# Reshaping a minibinder for a Mut7-C RNAse domain protein

The starting design was a helical minibinder of 63 residues, modelled against a Mut7-C RNAse domain-containing protein from Methanomicrobiales.

Target sequence: MKNSFLADRMLGTLAKYLRFLDYDTLSADTLEPGNTREDTVLLGIARSDGRILLTRDRELSCRGGECVFLESEDAVGQVRQLVEEGLIDPDLTLRMHRCSVCNHVLRKAKQDEIDGCSYAPKDKAGKKFAWCPVCGRLYWMGSHAANLEEKLKEISPGKGD

Starting binder: QSEEVRLMIKYLRNQLKGLTIEQIKEPWDQGIMKGLMEFLMEELGIEPEKENLKAFVEEINKQ

Structure prediction before any mutation:
Amino acid sequence: MKNSFLADRMLGTLAKYLRFLDYDTLSADTLEPGNTREDTVLLGIARSDGRILLTRDRELSCRGGECVFLESEDAVGQVRQLVEEGLIDPDLTLRMHRCSVCNHVLRKAKQDEIDGCSYAPKDKAGKKFAWCPVCGRLYWMGSHAANLEEKLKEISPGKGD
Amino acid sequence: QSEEVRLMIKYLRNQLKGLTIEQIKEPWDQGIMKGLMEFLMEELGIEPEKENLKAFVEEINKQ
Repeated sequence: MKNSFLADRMLGTLAKYLRFLDYDTLSADTLEPGNTREDTVLLGIARSDGRILLTRDRELSCRGGECVFLESEDAVGQVRQLVEEGLIDPDLTLRMHRCSVCNHVLRKAKQDEIDGCSYAPKDKAGKKFAWCPVCGRLYWMGSHAANLEEKLKEISPGKGD
Repeated sequence: QSEEVRLMIKYLRNQLKGLTIEQIKEPWDQGIMKGLMEFLMEELGIEPEKENLKAFVEEINKQ
């Protein structure tokens, strides 16, 4: 159905954005840097798990759609490329379905989770809250999320004018 | 087992660090890392079934 991704360790911001867009995206940030076998391990993980490897390493040979070399250093530009290549849906609406930190599926927050959260907004009226049961993070649509969504929607495909 | 398999085990161990078996069952049910777990189960001689998650996690933690 939807593509799933493995983002190399230099693509943390892209991985976060893809999770906000409700794409299952693992990160390689737990691999030790400087390991000469990292590329082989990343391809093995991606292949075993049916994921597209995302990378900025031009030395990594991409075979038959198994990986994608991202041209831009900017994560918004990287999302644009994935839309243009047909790897993600051009509907760039942010979702509160995946934890941006750990990739696990969110659920509706319980009242005690909202009340116990020190960084939650003071004004809770009319807001929908989601919770990551794995890492214990609270999510809602704040101004930063709205700004990102608008920025992403400006890159919707094709027109440029 | 090959060096690549060993490093894949290390990656998975780090991804599962601090999670209980019950918490790992949810990613399995949602297909998150399921293919990787199944591959590594077979490399370790464990039937690639959800019921074997506990034995599998115990085995990779020994590596």

The binder's first helix lay along the target's R37, T40, V41, G44 and I45, with binder Y11 hydrogen bonded to the backbone of target S27. Helix 2 met the target loop carrying H104 and V105. The binder's backbone from M33 to L36, leading into helix 3, hydrogen bonded to target D49.

Each mutant was made from the running best and compared with it. All structures and effects on binding here are a prediction model's informed guesses, not measurements.

## E4Y/K10N/P27S/G35S

Binder E4 and K10 formed salt bridges with target R37 and E32, P27 rested on target H104, and the G35 backbone bonded to target D49. For binding, E4Y/K10N/P27S/G35S was predicted to be strongly detrimental. No reliable pose emerged. Lost charge pairs or crowding at the glycine could each have been responsible.

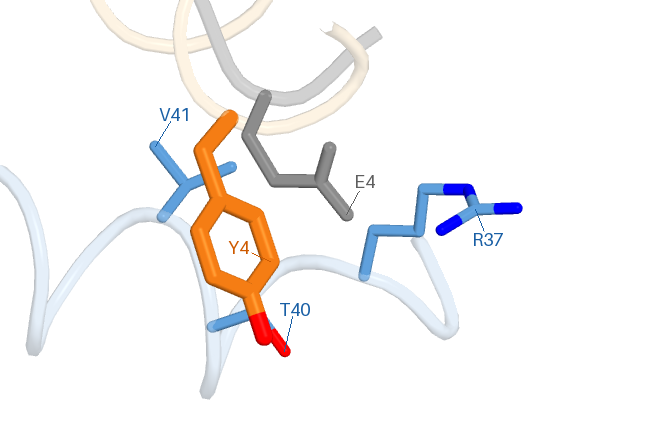
E4Y overlaid on the earlier pose near target R37, T40 and V41, with the old side chain gray, the new one orange and target residues blue. Throughout, dashed lines are the polar contacts of just the one model drawn; the text follows the consensus of the predictions, so the two can differ.

## K10I/K34A

This mutant replaced two binder lysines: K10, paired with target E32, and K34, whose backbone bonded to target D49. With K10I/K34A, the target was expected to find the binder a much looser partner. The binder could not be placed with confidence. Alanine can make the same backbone bond, so the loss of positive charge may have mattered more.

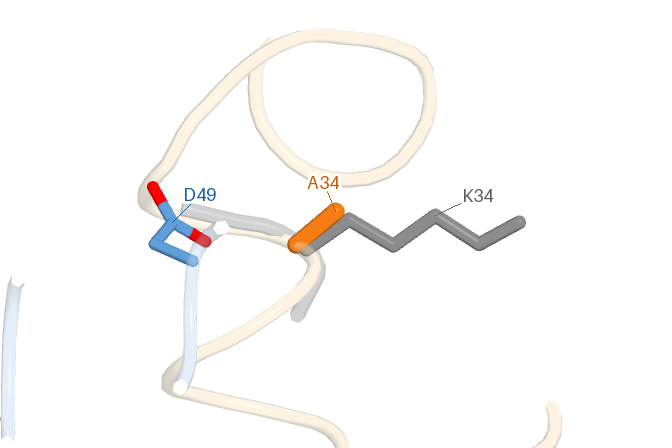
K34A overlaid on the earlier pose beside target D49.

## P27R/E43Q

Binder P27 in helix 2 leaned on target H104, while E43 in helix 3 had no lasting contact. The P27R/E43Q variant showed improved predicted binding and became the running best.

R27 hydrogen bonded to target H104 and the backbone of target C102. Nearby, binder Q30 gained bonds to target H104 and the backbone of target V105. Arginine's long reach and hydrogen bond donors probably suited this loop, although its effect was not separated from that of E43Q.

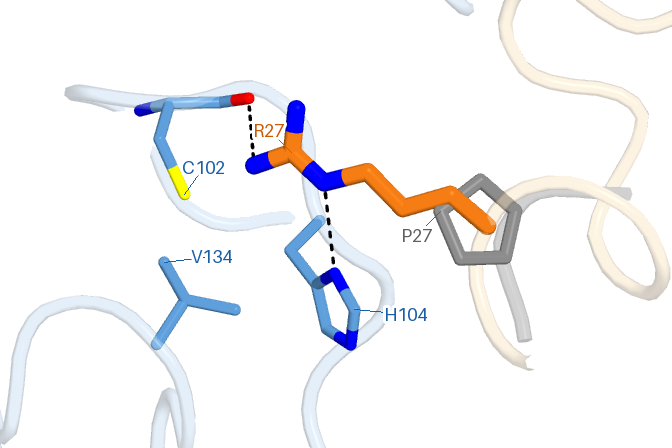
P27R with target C102, H104 and V134.

## E4N/Y11I/E26A/Q30M

Binder E4 touched target T40, and Y11 engaged target S27, L31 and I45. E26 and Q30 both met target H104. The four substitutions were computed to be very harmful to binding. No dependable pose was found, perhaps because side-chain hydrogen bonds were removed from both helices at once.

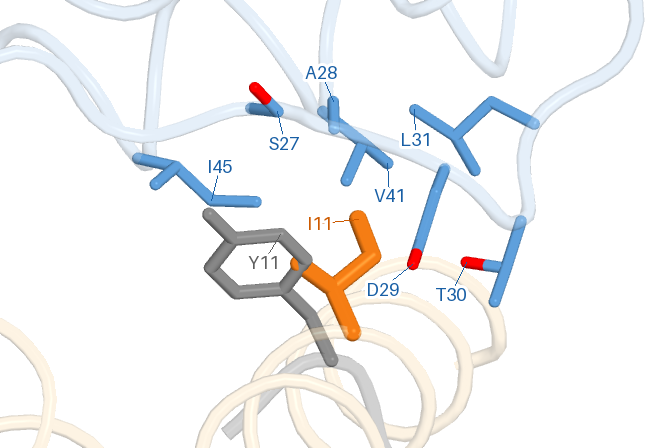
Y11I with target S27, L31 and I45.

## R27I/Q30R

Binder R27 and Q30 supplied hydrogen bonds to target C102, H104 and V105. With R27I/Q30R, the binder was modelled as an essentially unchanged partner, and the pair was not kept. I27 only grazed target H104, R30 lay against target V105, and binder M33 lost its bond to target D49. The contacts do not explain why these losses cost so little.

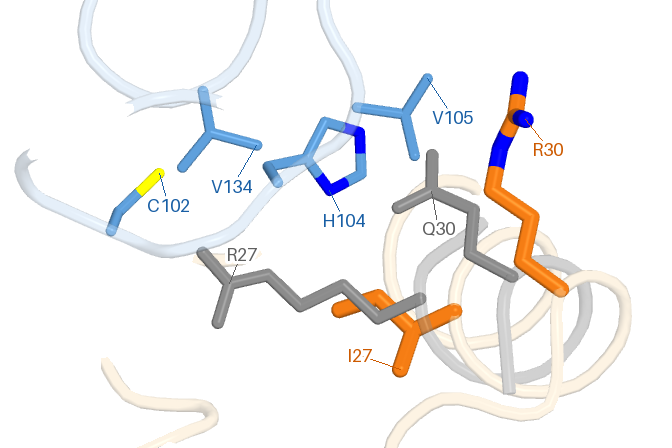
Q30R and R27I with target C102, H104, V105 and V134.

## Q23L/I32Q

Binder Q23 in helix 2 skimmed target P133 and V134, and loop residue I32 sat loosely near target L26 and N103. The Q23L/I32Q variant showed better computed binding, and both substitutions were carried forward.

L23 settled onto target P133 and V134, a nonpolar patch that plausibly prefers leucine to an amide. Q32 touched target L26 and hydrogen bonded to target N103, while binder E26 gained a bond to target H104. Either substitution could have driven the gain.

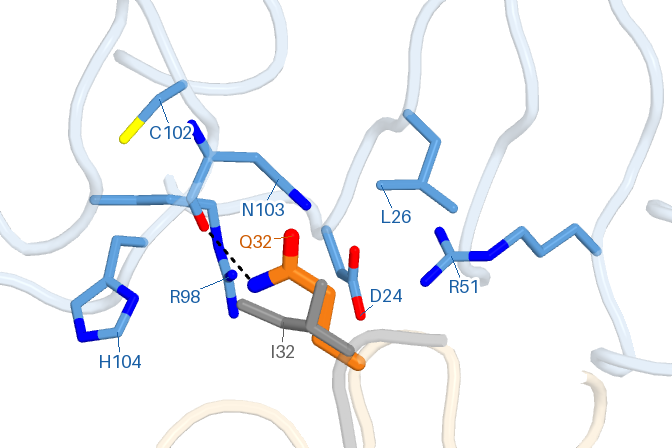
I32Q with target L26, N103 and H104.

## L7A/Q32I/M33A/A55E

Binder L7 touched target R37 and V41, Q32 bonded to target N103, and M33 rested on target L26. A55, in helix 4, had no stable contact. For binding, L7A/Q32I/M33A/A55E was predicted to be beneficial. It became the running best, with isoleucine restored at position 32.

A7 still touched target V41 and A33 kept the backbone bond to target D49, but I32 gave up the bonds to target N103, and E55 engaged nothing steadily. The contacts do not account for the gain, though they suggest that the glutamine was dispensable.

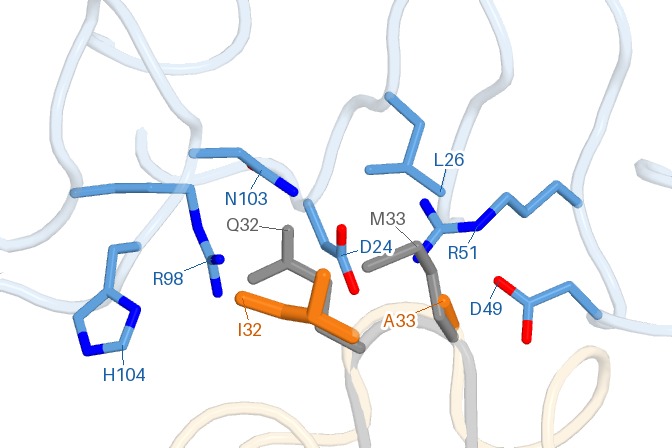
Q32I and M33A with target L26, D49 and N103.

## Y11L/L19V

Binder Y11 bonded to target S27 and covered target L31 and I45, while loop residue L19 touched target V134. Y11L/L19V was expected to make the binder a far looser partner. L11 reached target A28 and I45 without the hydrogen bond. V19 touched target H104 and V134, but binder L23 lost its nonpolar patch. Removing the tyrosine may have shifted how the whole binder sat.

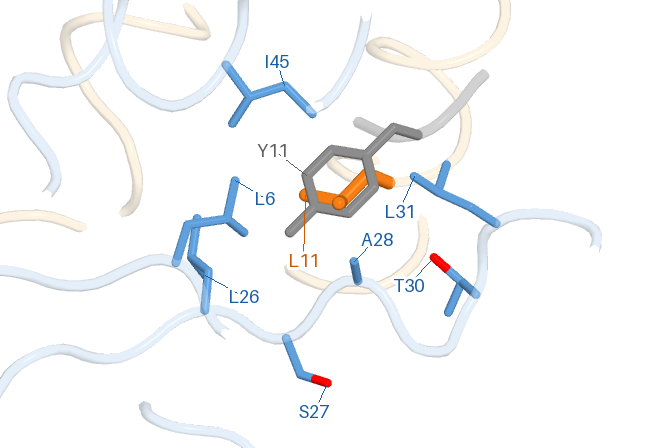
Y11L with target S27, A28, L31 and I45.

## E4Y/Y11E/Q30E/I32L

Binder E4 and I32 hardly met the target, whereas Y11 held target S27, L31 and I45, and Q30 held target H104 and V105. This variant showed sharply reduced predicted binding. Its pose was uncertain. Placing a charged glutamate against the target's leucine and isoleucine is one likely cost.

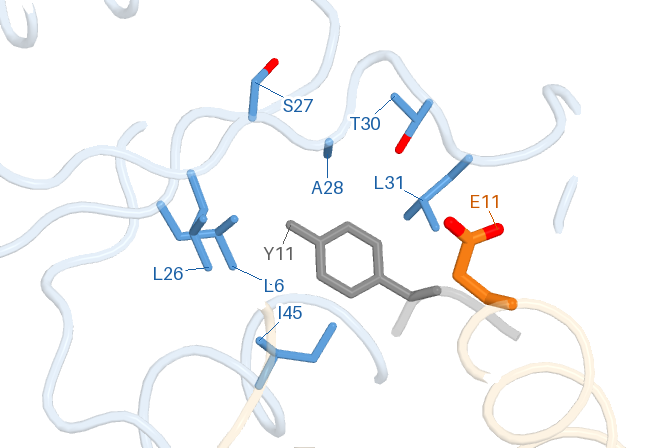
Y11E with target S27, L31 and I45.

## Y11V/E26M

Binder Y11 and E26 hydrogen bonded to target S27 and H104, respectively. In the model, Y11V/E26M was highly detrimental to binding. V11 retained only target I45, M26 lay on target H104 without bonding, and binder R27 also lost its bond to that histidine. Valine was probably too short to span the site, and neither new side chain replaced the polar contacts.

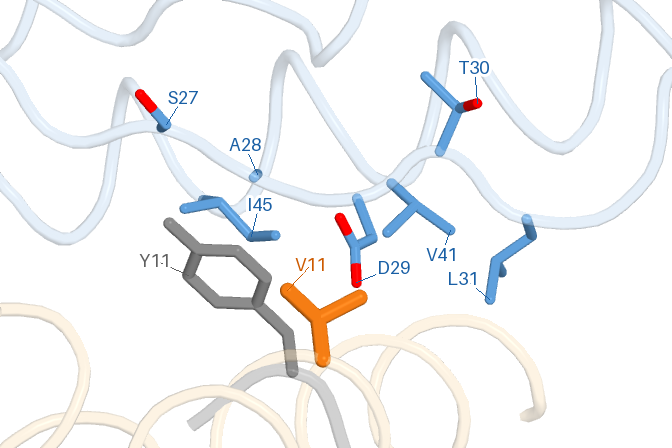
Y11V with target S27, L31 and I45.

## G35A/L36K

At the start of helix 3, binder G35 and L36 both offered backbone bonds to target D49. With G35A/L36K, the target was predicted to hold the binder far more loosely. There was no trustworthy pose. Lysine might seem a good match for aspartate, but this snug junction may have had little room for an added methyl group or a partly buried charge.

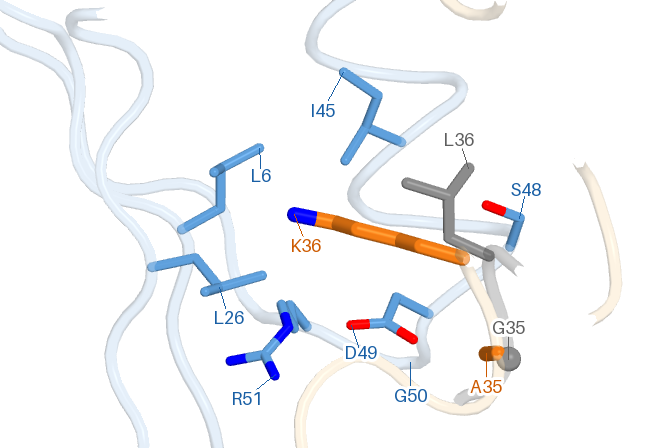
L36K and G35A overlaid on the earlier pose near target I45, S48 and D49.

## E4P/Q15Y/E26A/Q30M

Binder E4 and Q15 made only glancing contacts, while E26 bonded to target H104 and Q30 to the backbone of target V105. The variant showed much weaker modelled binding. Y15 found target L26 and M30 stayed against the target loop, but both hydrogen bonds vanished, as did the one from binder R27 to target C102. Packing alone apparently did not compensate, and proline may also have disturbed helix 1.

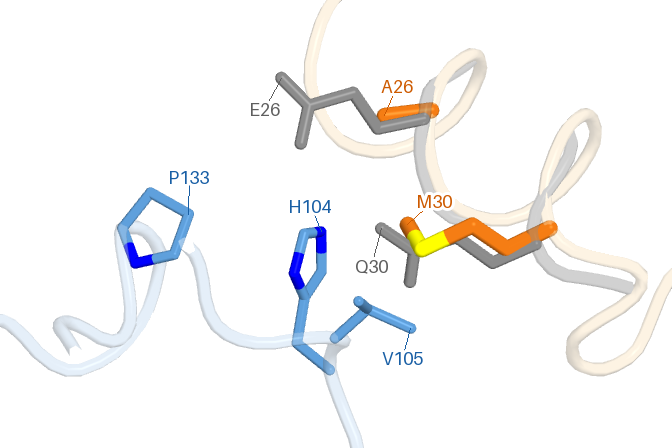
Q30M and E26A with target H104, V105 and P133.

## G35Q/L36S

Here binder G35 and L36, both backbone partners of target D49, became polar. For binding, G35Q/L36S was computed to be severely detrimental. Q35 touched target D49 and S36 added a side-chain bond to it, yet binder A33 lost its bond there and Y11 lost its bond to target S27. The new local contacts seem to have come at the expense of the wider fit.

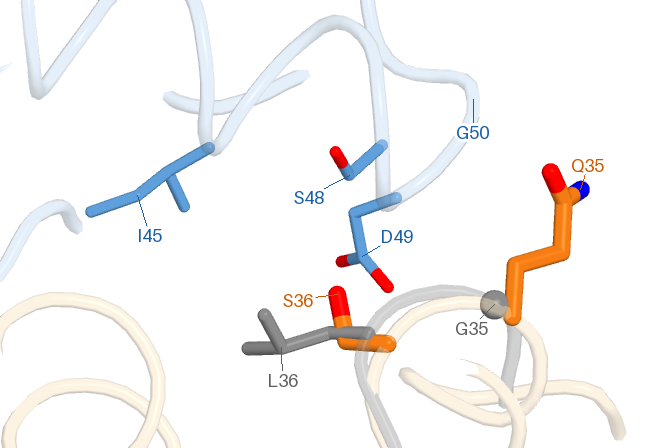
L36S and G35Q with target I45, S48, D49 and G50.

## K10R/L19Y/A33N/F39L

Binder K10 no longer had a steady partner, while L19, A33 and F39 met target V134, D49 and S48, respectively. With these substitutions, the binder was expected to be about as tight a partner as before, and the running best stood.

Y19 kept target V134, N33 bonded to target D49, and binder I32 gained target L26. L39 lost contact, and binder R27 let go of the target loop. Gains and losses may have cancelled.

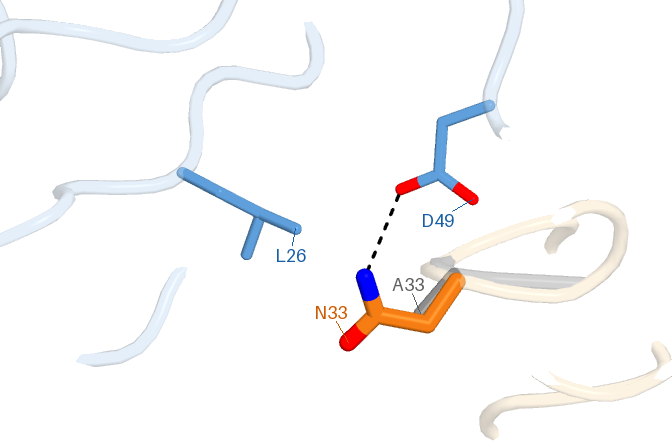
A33N with target L26 and D49.

## Y11M/L19I

Binder Y11 bridged target S27, L31 and I45, and L19 rested on target V134. The Y11M/L19I variant showed greatly reduced predicted binding. No convincing placement was found. Methionine lacks both the ring and the hydroxyl, making it a likelier cause than the conservative L19I.

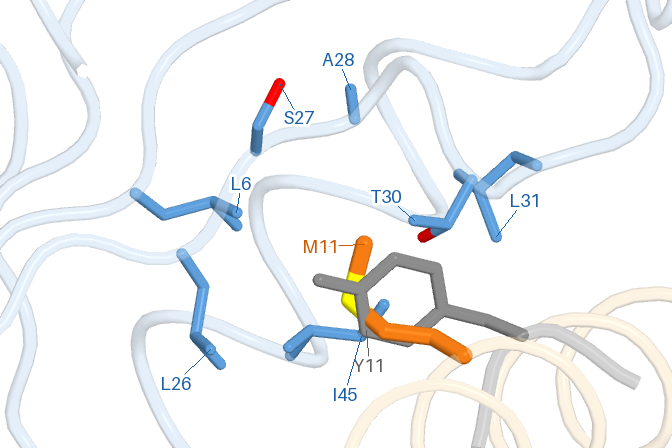
Y11M with target S27, L31 and I45.

## A7V/Y11F/E26Q/R27A

Binder A7 touched target V41, Y11 bonded to target S27, and E26 and R27 bonded to target H104. Together, the substitutions were predicted to be very damaging to binding. V7 kept its contact and F11 nestled against target L6, A28 and I45, but the tyrosine's bond was gone, and Q26 and A27 all but left the target loop. Polar losses at either site could explain the drop.

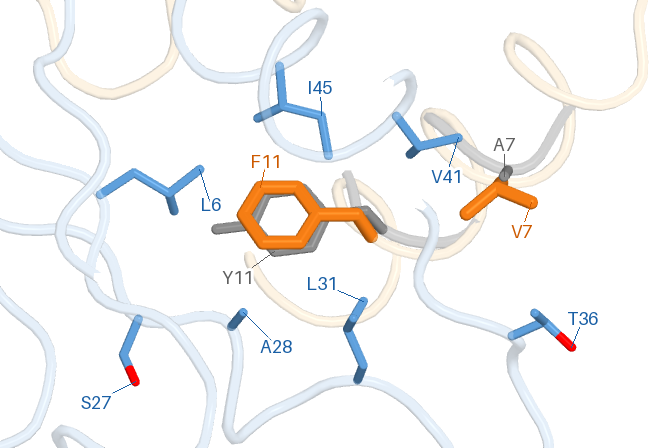
Y11F and A7V with target L6, S27, A28, V41 and I45.

## K10L/Y11F/L23D/R27E

Binder K10 had no regular contact, Y11 bonded to target S27, L23 covered target P133 and V134, and R27 bonded to target C102 and H104. This mutant was modelled as a much looser partner.

F11 packed among nonpolar residues but could not make the hydroxyl's bond, and D23 largely withdrew from its patch. E27 held target H104 but not C102, while binder E26 and Q30 lost their bonds to that loop. The acidic residues in helix 2 may therefore share the blame with Y11F.

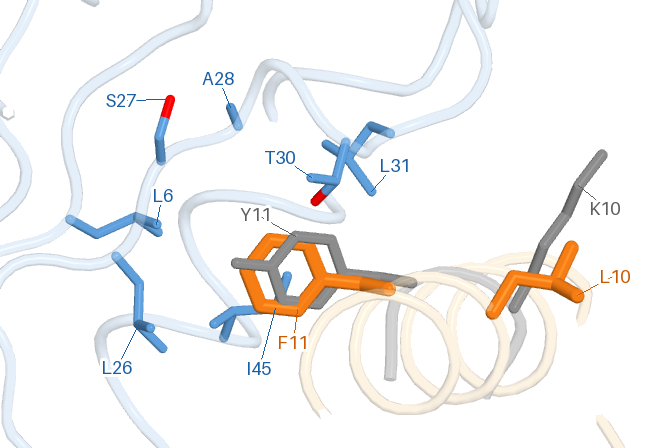
Y11F and K10L with target L6, L26, S27, L31 and I45.

## L19V/R27Q/A33K/L36F

Binder L19 touched target V134, R27 held target C102 and H104, and the A33 and L36 backbones bonded to target D49. The variant showed reduced computed binding. V19 and F36 preserved their predecessors' contacts, but K33 traded its bond for contact with target L26. Q27 kept only target H104, and binder E26 and Q30 lost their hydrogen bonds. The thinner polar network probably outweighed any added packing.

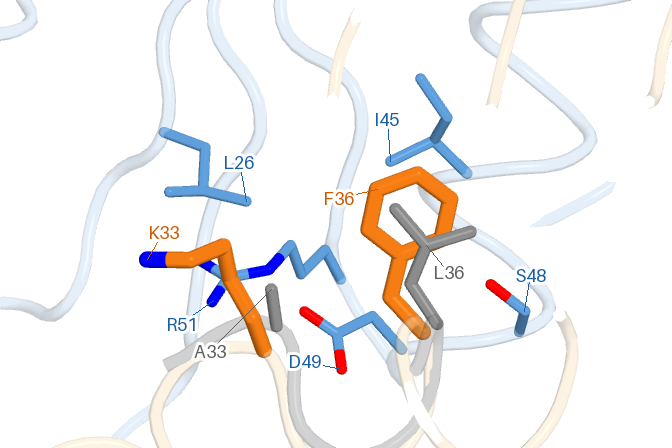
L36F and A33K with target L26, I45 and D49.

## The resulting design

The overall best carried L7A/Q23L/P27R/M33A/E43Q/A55E. It had a confidently modelled interface and was predicted to bind far better than the starting design.

Final binder: QSEEVRAMIKYLRNQLKGLTIELIKERWDQGIAKGLMEFLMEQLGIEPEKENLKEFVEEINKQ

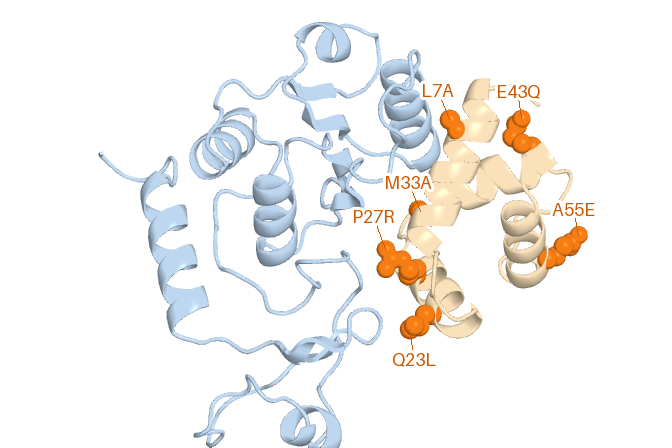
The whole final complex, with the target pale blue, the binder pale orange and side chains that differ from the start shown as orange spheres.

## What this target wants from a binder

The predictions favored tyrosine at binder position 11, with its ring against target L31 and I45 and its hydroxyl bonded to the backbone of target S27. Every mutant that replaced it, even with phenylalanine, fared far worse, although each carried other substitutions too. Nearby, binder M8 covered target G44 and I45, and alanine sufficed at position 7.

On helix 2, they favored a nonpolar L23 against target P133 and V134, and the hydrogen bonding side chains of E26, R27 and Q30 along target C102, H104 and V105. This network had some give, since two mutants lost part of it at no clear cost.

At binder positions 33 to 36, the preferred arrangement presented backbone to target D49, with alanine at 33, glycine at 35 and leucine at 36. The predictions argued against enlarging G35 while making L36 polar, against stripping several hydrogen bonds from helix 2 alongside other interface changes, and most consistently against giving up Y11.